User: The target is a phasin from Insolitispirillum peregrinum, and the binder is a nanobody.

Target sequence: MSDIDLQDLSKAELIALIQRNIPFFRPTHLLEVRINTLERKATAAFDAYVCASKRSRDAAQPLQQAWAAFRSEGSPAALETATKKQLEWDTAHTEANKHYAQYTRLENAAHQLRTKLLTL

Starting nanobody: QVQLVESGGGLVQAGGSLRLSCAASGRTLRHYSVAWFRQAPGKEREFVAAVLVDGSIYYADSVKGRFTISRDNAKNTVFLQMNSLKPEDTAVYYCAAKQYNDDNLGESSFDYWGQGTQVTVSS

The predicted pose of the binder on its target:
Amino acid sequence: MSDIDLQDLSKAELIALIQRNIPFFRPTHLLEVRINTLERKATAAFDAYVCASKRSRDAAQPLQQAWAAFRSEGSPAALETATKKQLEWDTAHTEANKHYAQYTRLENAAHQLRTKLLTL
Amino acid sequence: QVQLVESGGGLVQAGGSLRLSCAASGRTLRHYSVAWFRQAPGKEREFVAAVLVDGSIYYADSVKGRFTISRDNAKNTVFLQMNSLKPEDTAVYYCAAKQYNDDNLGESSFDYWGQGTQVTVSS
């Protein structure tokens, strides 16, 4: 196996090689590669979630203050400001939710595979 | 599901130091906000310290300057270094975790809990 240059093989030849050599591959190694890939992608999604959720959290007090000003003054300018702040918060919040959902899918998939690995 | 196990508690004289550990299994703590709570006999559980997923750190006023919380992702562990201990610090210390990136430090916002470790500070 270590003496084969896999770069010289076509896709069909690679598939055939793997199929004929399944008894010599360690299934736990291939599973570990998949788990590591999922975990790396999950970490990237989580980092994006942390970034977007921090923008949403940092926007929360200015948003609250803008609505308080509109409730006190009632002016069209105060309403426009509060509406714009609400859109900014909603956008960051929606982005954070998308990244968190991605993270959850990837992390749960990795966790399920890691649990299977521990039982082999 | 993350499982948390506290260790490092014990008996120490006033003015002494202890280092508590919260070790996790099942999931990486990198993606969790982690907090320490404590409960003295006959009292309600109270917040001690937290390290959030975004790196923000919070302390209860009663422990500021004496306690230091830190995270070691390589060991999958969160530590609480407790210096200048007082008899009032005597309690069972609990580690708690949540995945949400917010600054709600109430005990009800934490989803996962360890079983606790006893810290006793004698005069």
């Amino acid at each position: 196996m270590s003496d084969i240059d896999l770069q010289d093989l076509s896709k069909a030849e690679l598939i055939a090689l793997i199929q004929r050599n399944i008894p010599f591959f360690r299934p736990t190694h291939l599973l570990e590669v998949r788990i590591n890939t999922l975990e790396r992608k999950a970490t990237a999604a989580f980092d994006a979630y942390v970034c977007a959720s921090k923008r949403s959290r940092d926007a929360a007090q200015p948003l609250q203050q803008a609505w308080a000003a509109f409730r006190s003054e009632g002016s069209p300018a105060a309403l426009e400001t509060a509406t714009k702040k609400q859109l900014e918060w909603d956008t960051a919040h929606t982005e954070a939710n998308k990244h968190y959902a991605q993270y959850t899918r990837l992390e749960n998939a990795a966790h399920q595979l890691r649990t299977k690995l521990l039982t082999l | 599901q993350v499982q948390l196990v506290e260790s490092g508690g014990g008996l120490v004289q006033a003015g002494g130091s202890l280092r508590l550990s919260c070790a996790a299994s099942g999931r990486t703590l990198r993606h969790y906000s982690v907090a320490w709570f404590r409960q003295a006999p006959g009292k309600e559980r109270e917040f001690v310290a937290a390290v959030l997923v975004d790196g923000s750190i919070y302390y209860a006023d009663s422990v500021k300057g004496r306690f230091t919380i830190s995270r070691d992702n390589a060991k999958n562990t969160v530590f609480l270094q407790m210096n200048s201990l007082k008899p009032e610090d005597t309690a069972v210390y609990y580690c708690a975790a949540k995945q949400y990136n917010d600054d709600n430090l109430g005990e009800s916002s934490f989803d996962y809990w360890g079983q606790g470790t006893q810290v006793t500070v004698s005069s």

What is the site like?

Model: It is a helical surface where the target's Phe46, Tyr49, Val50, Tyr100 and Tyr103 lie among charged residues such as Asp47, Lys54, Arg57 and Glu107. Numbering is sequential along each chain, not by an antibody scheme. All structures and outcomes here come from computation, with no assay behind them.

User: The starting design is the current lead. In its CDR3, Gln99 hydrogen-bonds to target Tyr100 and Tyr103, and Asn101 to target Tyr49, Ser53 and Arg57. Characterise the effect of Q99L with N101Y.

Model: Unfavourable: predicted binding suffers, and the variant cannot be placed reliably on the target. Losing two hydrogen-bonding amides is a plausible cause, though either edit could be responsible.

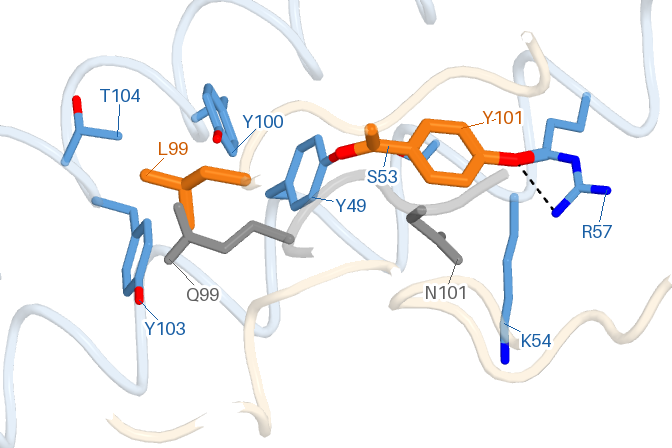
Q99L and N101Y near target Tyr49, Ser53, Arg57, Tyr100 and Tyr103, with old side chains gray, new ones orange and target residues blue. Dashes in these pictures mark polar contacts in a single prediction; only those that persist from model to model count as bonds in the text.

User: Also in CDR3, the binder's Tyr100 grazes target Tyr49, and its Asp103 grazes target Arg57. What is the net effect of Y100L with D103N?

Model: No net effect is predicted, so the current lead stays. Leu100 remains marginal and Asn103 has no lasting contact, which suggests neither original side chain is essential here. Elsewhere, packing against target Thr43 and Tyr103 grows, while a hydrogen bond to target Asn108 disappears.

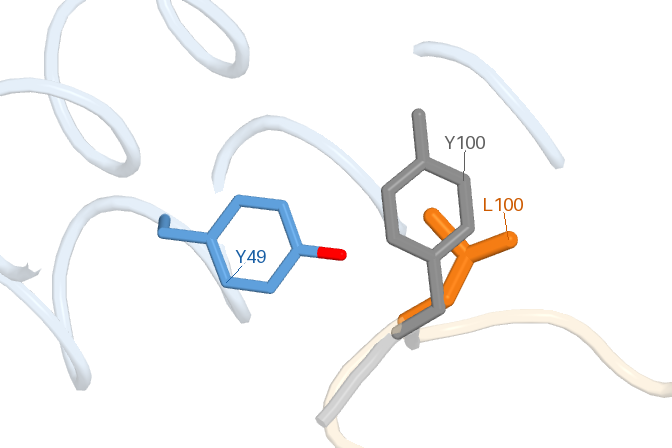
Y100L beside target Tyr49.

User: In CDR1, Arg27 hydrogen-bonds to target Asn108 and rests against His111, while Arg30 forms a salt bridge with target Asp47. True or false: with R27Q and R30N, the nanobody no longer binds as well.

Model: True, it is predicted to bind less well, and no dependable arrangement emerges. A neutral amide cannot replace the salt bridge, which may explain the loss, but the two edits are not separated.

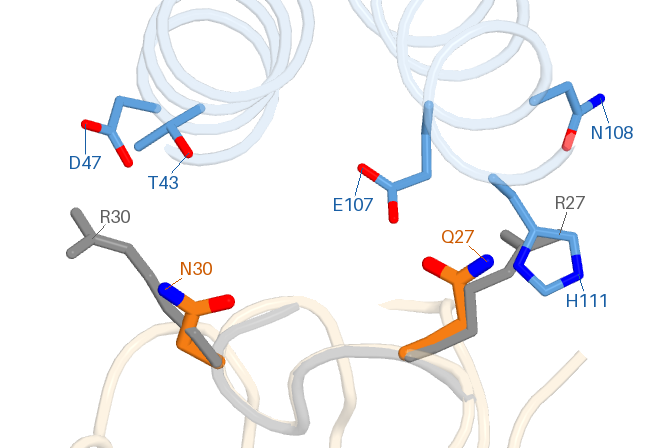
R27Q and R30N overlaid on the earlier design's pose, near target Asp47, Asn108 and His111.

User: Ser56 in CDR2 lightly brushes target Arg57. Evaluate the effect of S56W on affinity.

Model: Predicted affinity decreases. The binder's placement becomes uncertain, perhaps because tryptophan is too bulky for this edge of the interface.

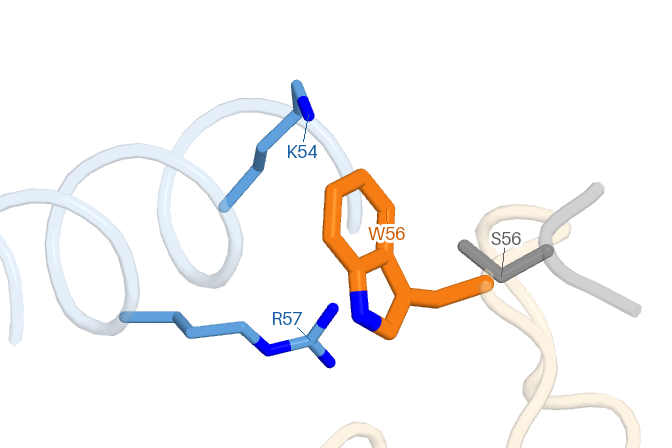
S56W beside target Lys54 and Arg57.

User: Leu52 in CDR2 also just reaches target Arg57. Does L52E hurt binding?

Model: Yes, it is predicted to hurt, leaving no well-defined complex. An acid near an arginine looks attractive, but leucine may help support the loop in a way glutamate cannot.

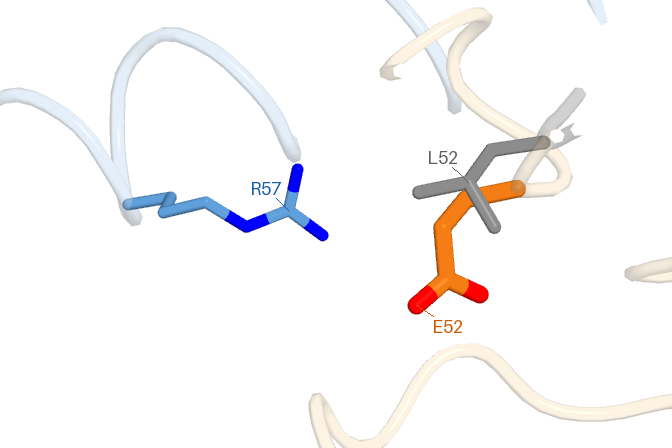
L52E beside target Arg57.

User: The binder's Gln99 hydrogen-bonds to target Tyr100 and Tyr103. Does Q99P bring about stronger binding?

Model: Yes, stronger binding is predicted, and this variant becomes the current lead. Pro99 hydrogen-bonds to target Tyr100 through its backbone, and binder Asp103 settles against target Arg57, although binder Arg27 loses its bond to target Asn108. Proline restricts the backbone, so it may hold CDR3 in a shape that more than repays the lost side-chain bonds.

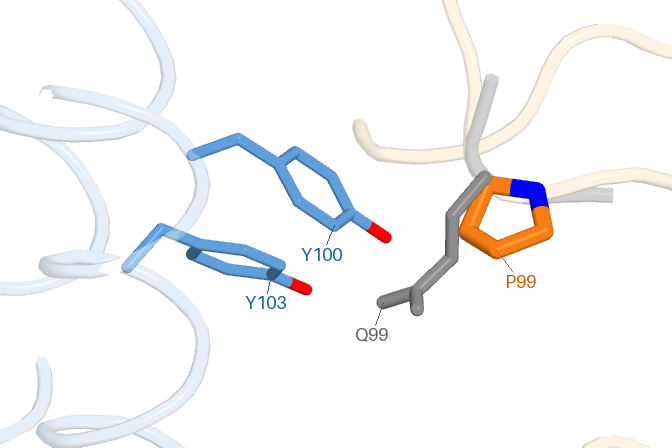
Q99P beside target Tyr100 and Tyr103.

User: The binder's Arg30 pairs with target Asp47, and its Pro99 has that backbone bond to target Tyr100. Characterise the effect of R30K with P99H.

Model: Strongly unfavourable: predicted binding suffers greatly, with no trustworthy placement. Lysine keeps the charge but lacks arginine's flat hydrogen-bonding group, and histidine frees the backbone. Either could matter.

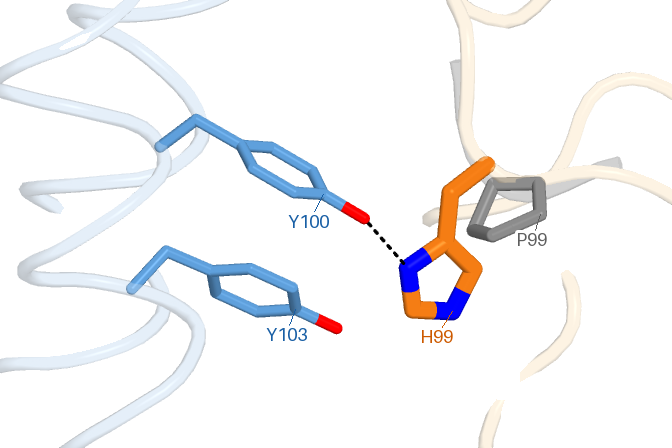
P99H beside target Tyr100 and Tyr103.

User: Asp102 in CDR3 makes only glancing contact with target Arg57. What is the net effect of D102P?

Model: A large net loss is predicted, and the complex is poorly defined. So faint a contact hardly explains that. Proline here may force an unsuitable bend next to the binder's Asn101.

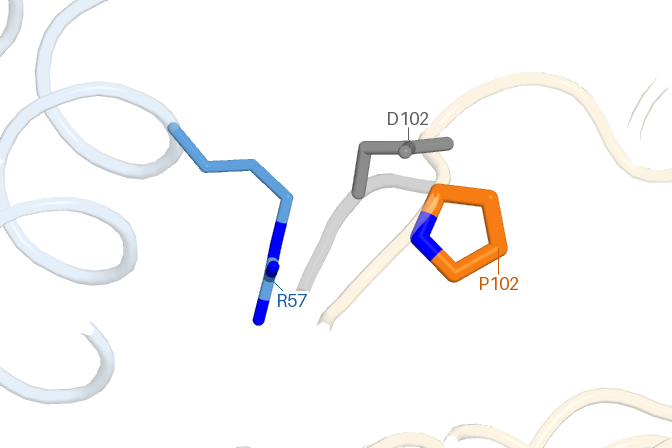
D102P overlaid on the earlier design's pose, near target Arg57.

User: Take binder Pro99 by itself, with its backbone bond to target Tyr100. True or false: with P99L, the nanobody no longer binds as well.

Model: True, it is expected to bind far less well, and it finds no settled position. Leucine is also nonpolar and has the same backbone carbonyl, so proline's advantage probably comes from its ring and the shape it imposes.

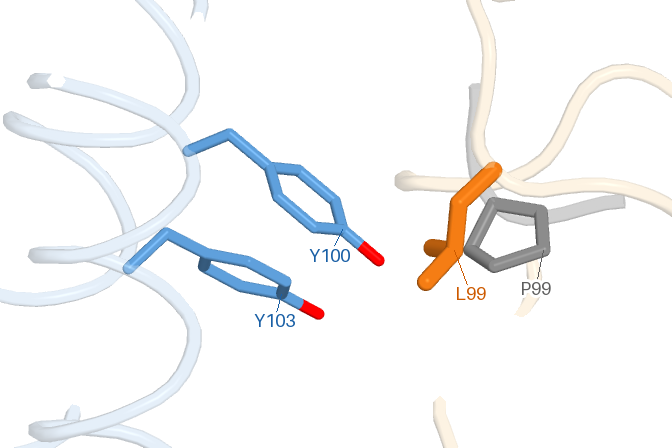
P99L beside target Tyr100 and Tyr103.

User: The binder's Leu52 still only skims target Arg57. Evaluate the effect of L52Y on affinity.

Model: Computed affinity decreases. Tyr52 does lie against target Arg57, so the contacts do not explain the loss. As with glutamate, the replacement may fit the binder's own loop less well than leucine.

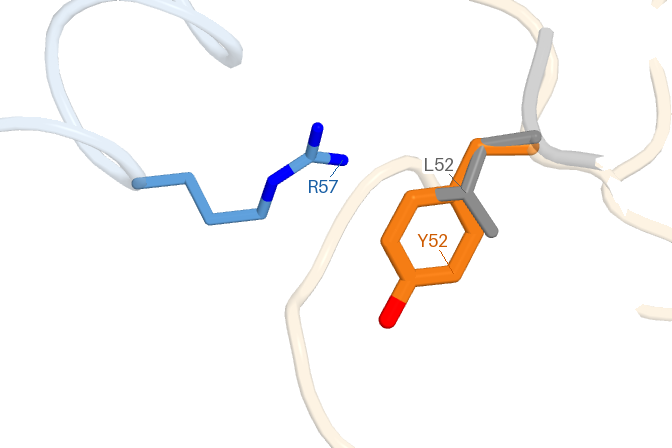
L52Y beside target Arg57.

User: In the current lead, Ser56 hydrogen-bonds to target Arg57. Binder Asn101 rests on target Tyr49 and hydrogen-bonds to Tyr49, Val50, Ser53 and Arg57. Does S56Y with N101Y hurt binding?

Model: Yes, it hurts predicted binding badly, and no reliable complex results. Both edits put large rings in place of small polar groups, which could crowd out these hydrogen bonds. Their individual shares are unknown.

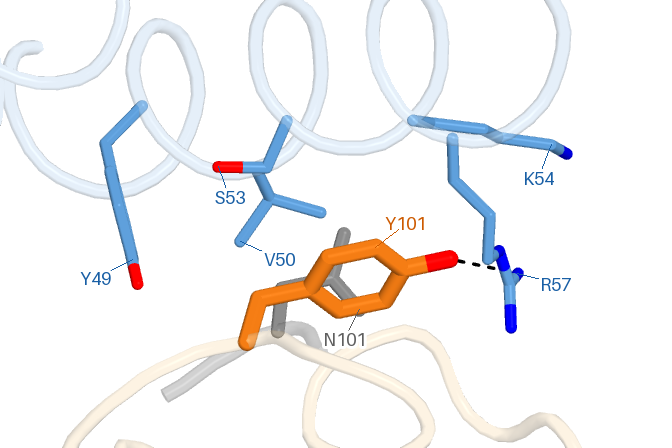
N101Y among target Tyr49, Val50, Ser53, Lys54 and Arg57.

User: Val53 in CDR2 sits against target Phe46. Does V53P bring about stronger binding?

Model: Yes, modelled binding strengthens, making this variant the current lead. Pro53 keeps the contact with target Phe46, and binder Asn101 now also presses against target Val50. Proline probably preserves a small nonpolar surface for the aromatic ring while steadying CDR2.

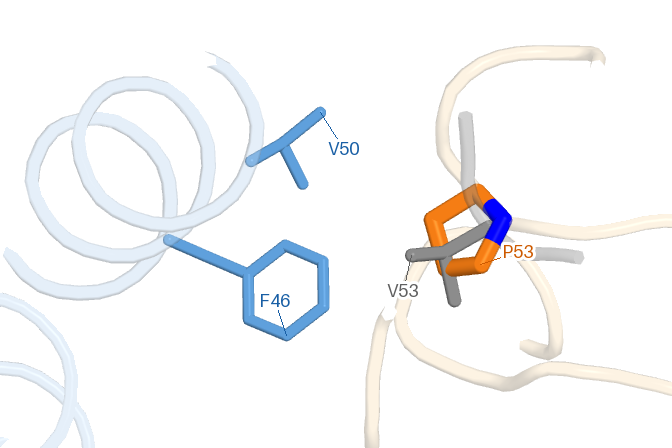
V53P beside target Phe46 and Val50.

User: The binder's Pro99 bonds to target Tyr100, and its Asp103 lies against target Arg57. Characterise the effect of P99M with D103A.

Model: Very unfavourable: predicted binding falls sharply, and the placement is unresolved. That fits the other replacements of Pro99, but removing an acid beside target Arg57 may contribute too.

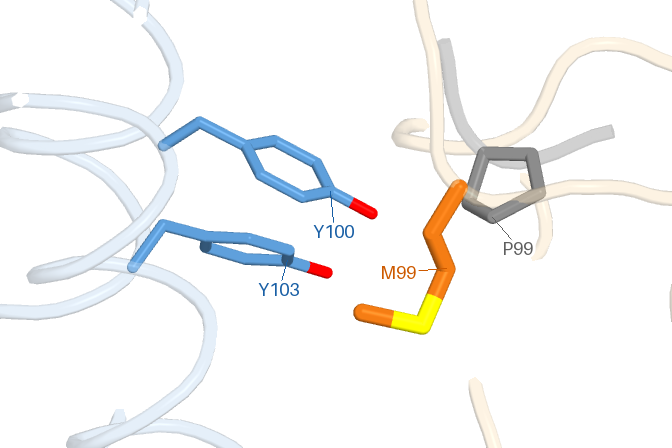
P99M beside target Tyr100 and Tyr103.

User: Binder Arg27 now forms a salt bridge with target Glu107 and a hydrogen bond with His111, while binder Ser56 hydrogen-bonds to target Arg57. What is the net effect of R27H with S56D?

Model: No net effect is computed, so the variant is set aside. Asp56 forms salt bridges with target Lys54 and Arg57, while His27 scarcely reaches target Glu107. A gain might be cancelling a loss, or both edits might matter little.

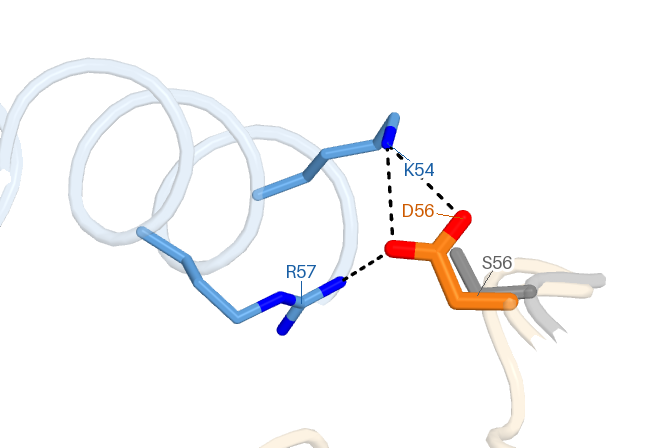
S56D beside target Lys54 and Arg57.

User: True or false: with S56D alone, replacing the serine that bonds to target Arg57, the nanobody no longer binds as well.

Model: False; it is predicted to bind about as well, and the current lead stays. The same salt bridges appear, which argues against a gain masked by R27H. On an exposed surface, the cost of taking water away from the charges may offset their attraction.

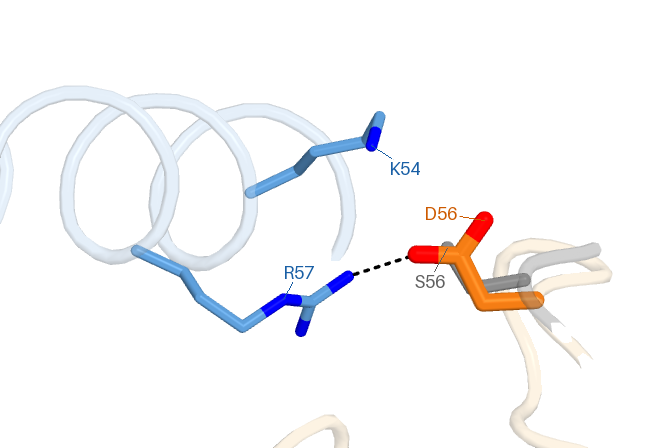
S56D with target Lys54 and Arg57.

User: Binder Arg27 engages target Glu107 and His111, and the binder's Tyr100 now leans on the target's Tyr100. Evaluate the effect of R27H with Y100R on affinity.

Model: Predicted affinity increases, and both edits enter the current lead. His27 hydrogen-bonds to target Glu107, Arg100 lies against target Tyr100, and binder Asn101 gains a backbone hydrogen bond to target Ser53. Arginine against an aromatic ring may provide a cation–pi attraction. The earlier neutral result involving R27H points toward Y100R, but no variant tests that edit alone.

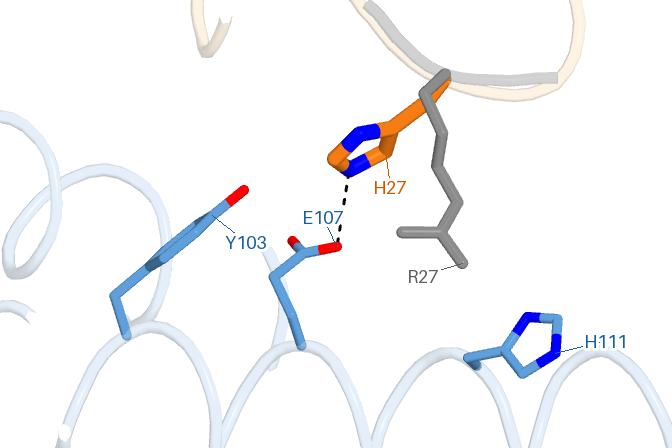
R27H near target Tyr103, Glu107 and His111.

User: Binder Ser56 now only brushes target Arg57, and Ser109 in CDR3 has no persistent target contact. Does S56D with S109E hurt binding?

Model: No, predicted binding is essentially unchanged, and neither edit is kept. Glu109 does not engage the target either. Asp56 again pairs with target Lys54 and Arg57, but it also sits near target Asp58, whose like charge may offset some of the attraction.

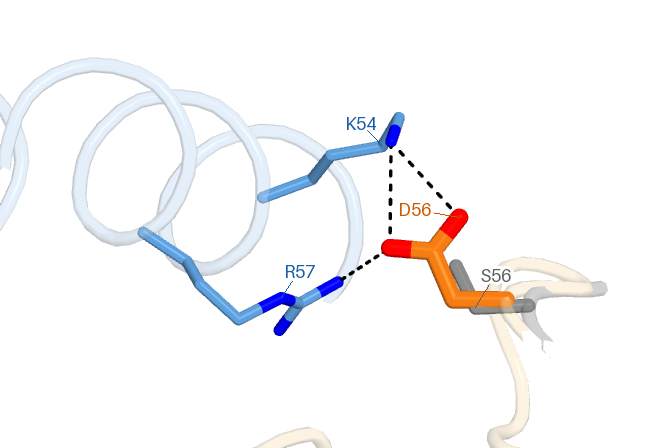
S56D next to target Lys54 and Arg57.

User: Which design is best overall?

Model: The one carrying R27H, V53P, Q99P and Y100R. It is predicted to bind far better than the starting design, with moderate confidence in the modelled interface.

Its sequence: QVQLVESGGGLVQAGGSLRLSCAASGHTLRHYSVAWFRQAPGKEREFVAAVLPDGSIYYADSVKGRFTISRDNAKNTVFLQMNSLKPEDTAVYYCAAKPRNDDNLGESSFDYWGQGTQVTVSS

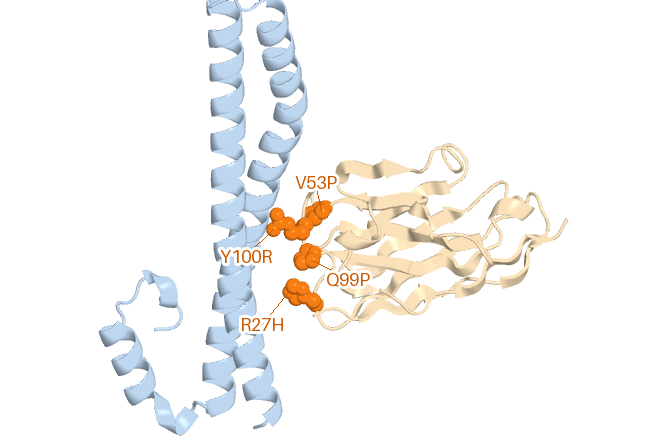
The whole final complex, with the target pale blue, the binder pale orange and the side chains that differ from the start as orange spheres.

User: What does this target want from a binder?

Model: The predictions favor proline at binder positions 53 and 99, one against target Phe46 and the other offering its backbone to target Tyr100. They also favor His27 and Arg100 taken together, facing target Glu107 and Tyr100.

Several original residues carry the rest of the modelled interface. The small, polar Asn101 hydrogen-bonds to target Tyr49, Ser53 and Arg57, and the positive Arg30 pairs with target Asp47, though both are only ever edited alongside another residue. Binder His31 fits against target Thr43, Phe46 and Tyr103, and binder Asp54 pairs with target Arg57, but no variant tests them.

The predictions argue against replacing the binder's Pro99, putting proline at 102, swapping Leu52 for glutamate or tyrosine, and placing large aromatics at 56 or, less certainly, 101. Extra salt bridges from position 56 bring no predicted gain. This surface seems to favor loops that hold their shape and keep their existing polar contacts.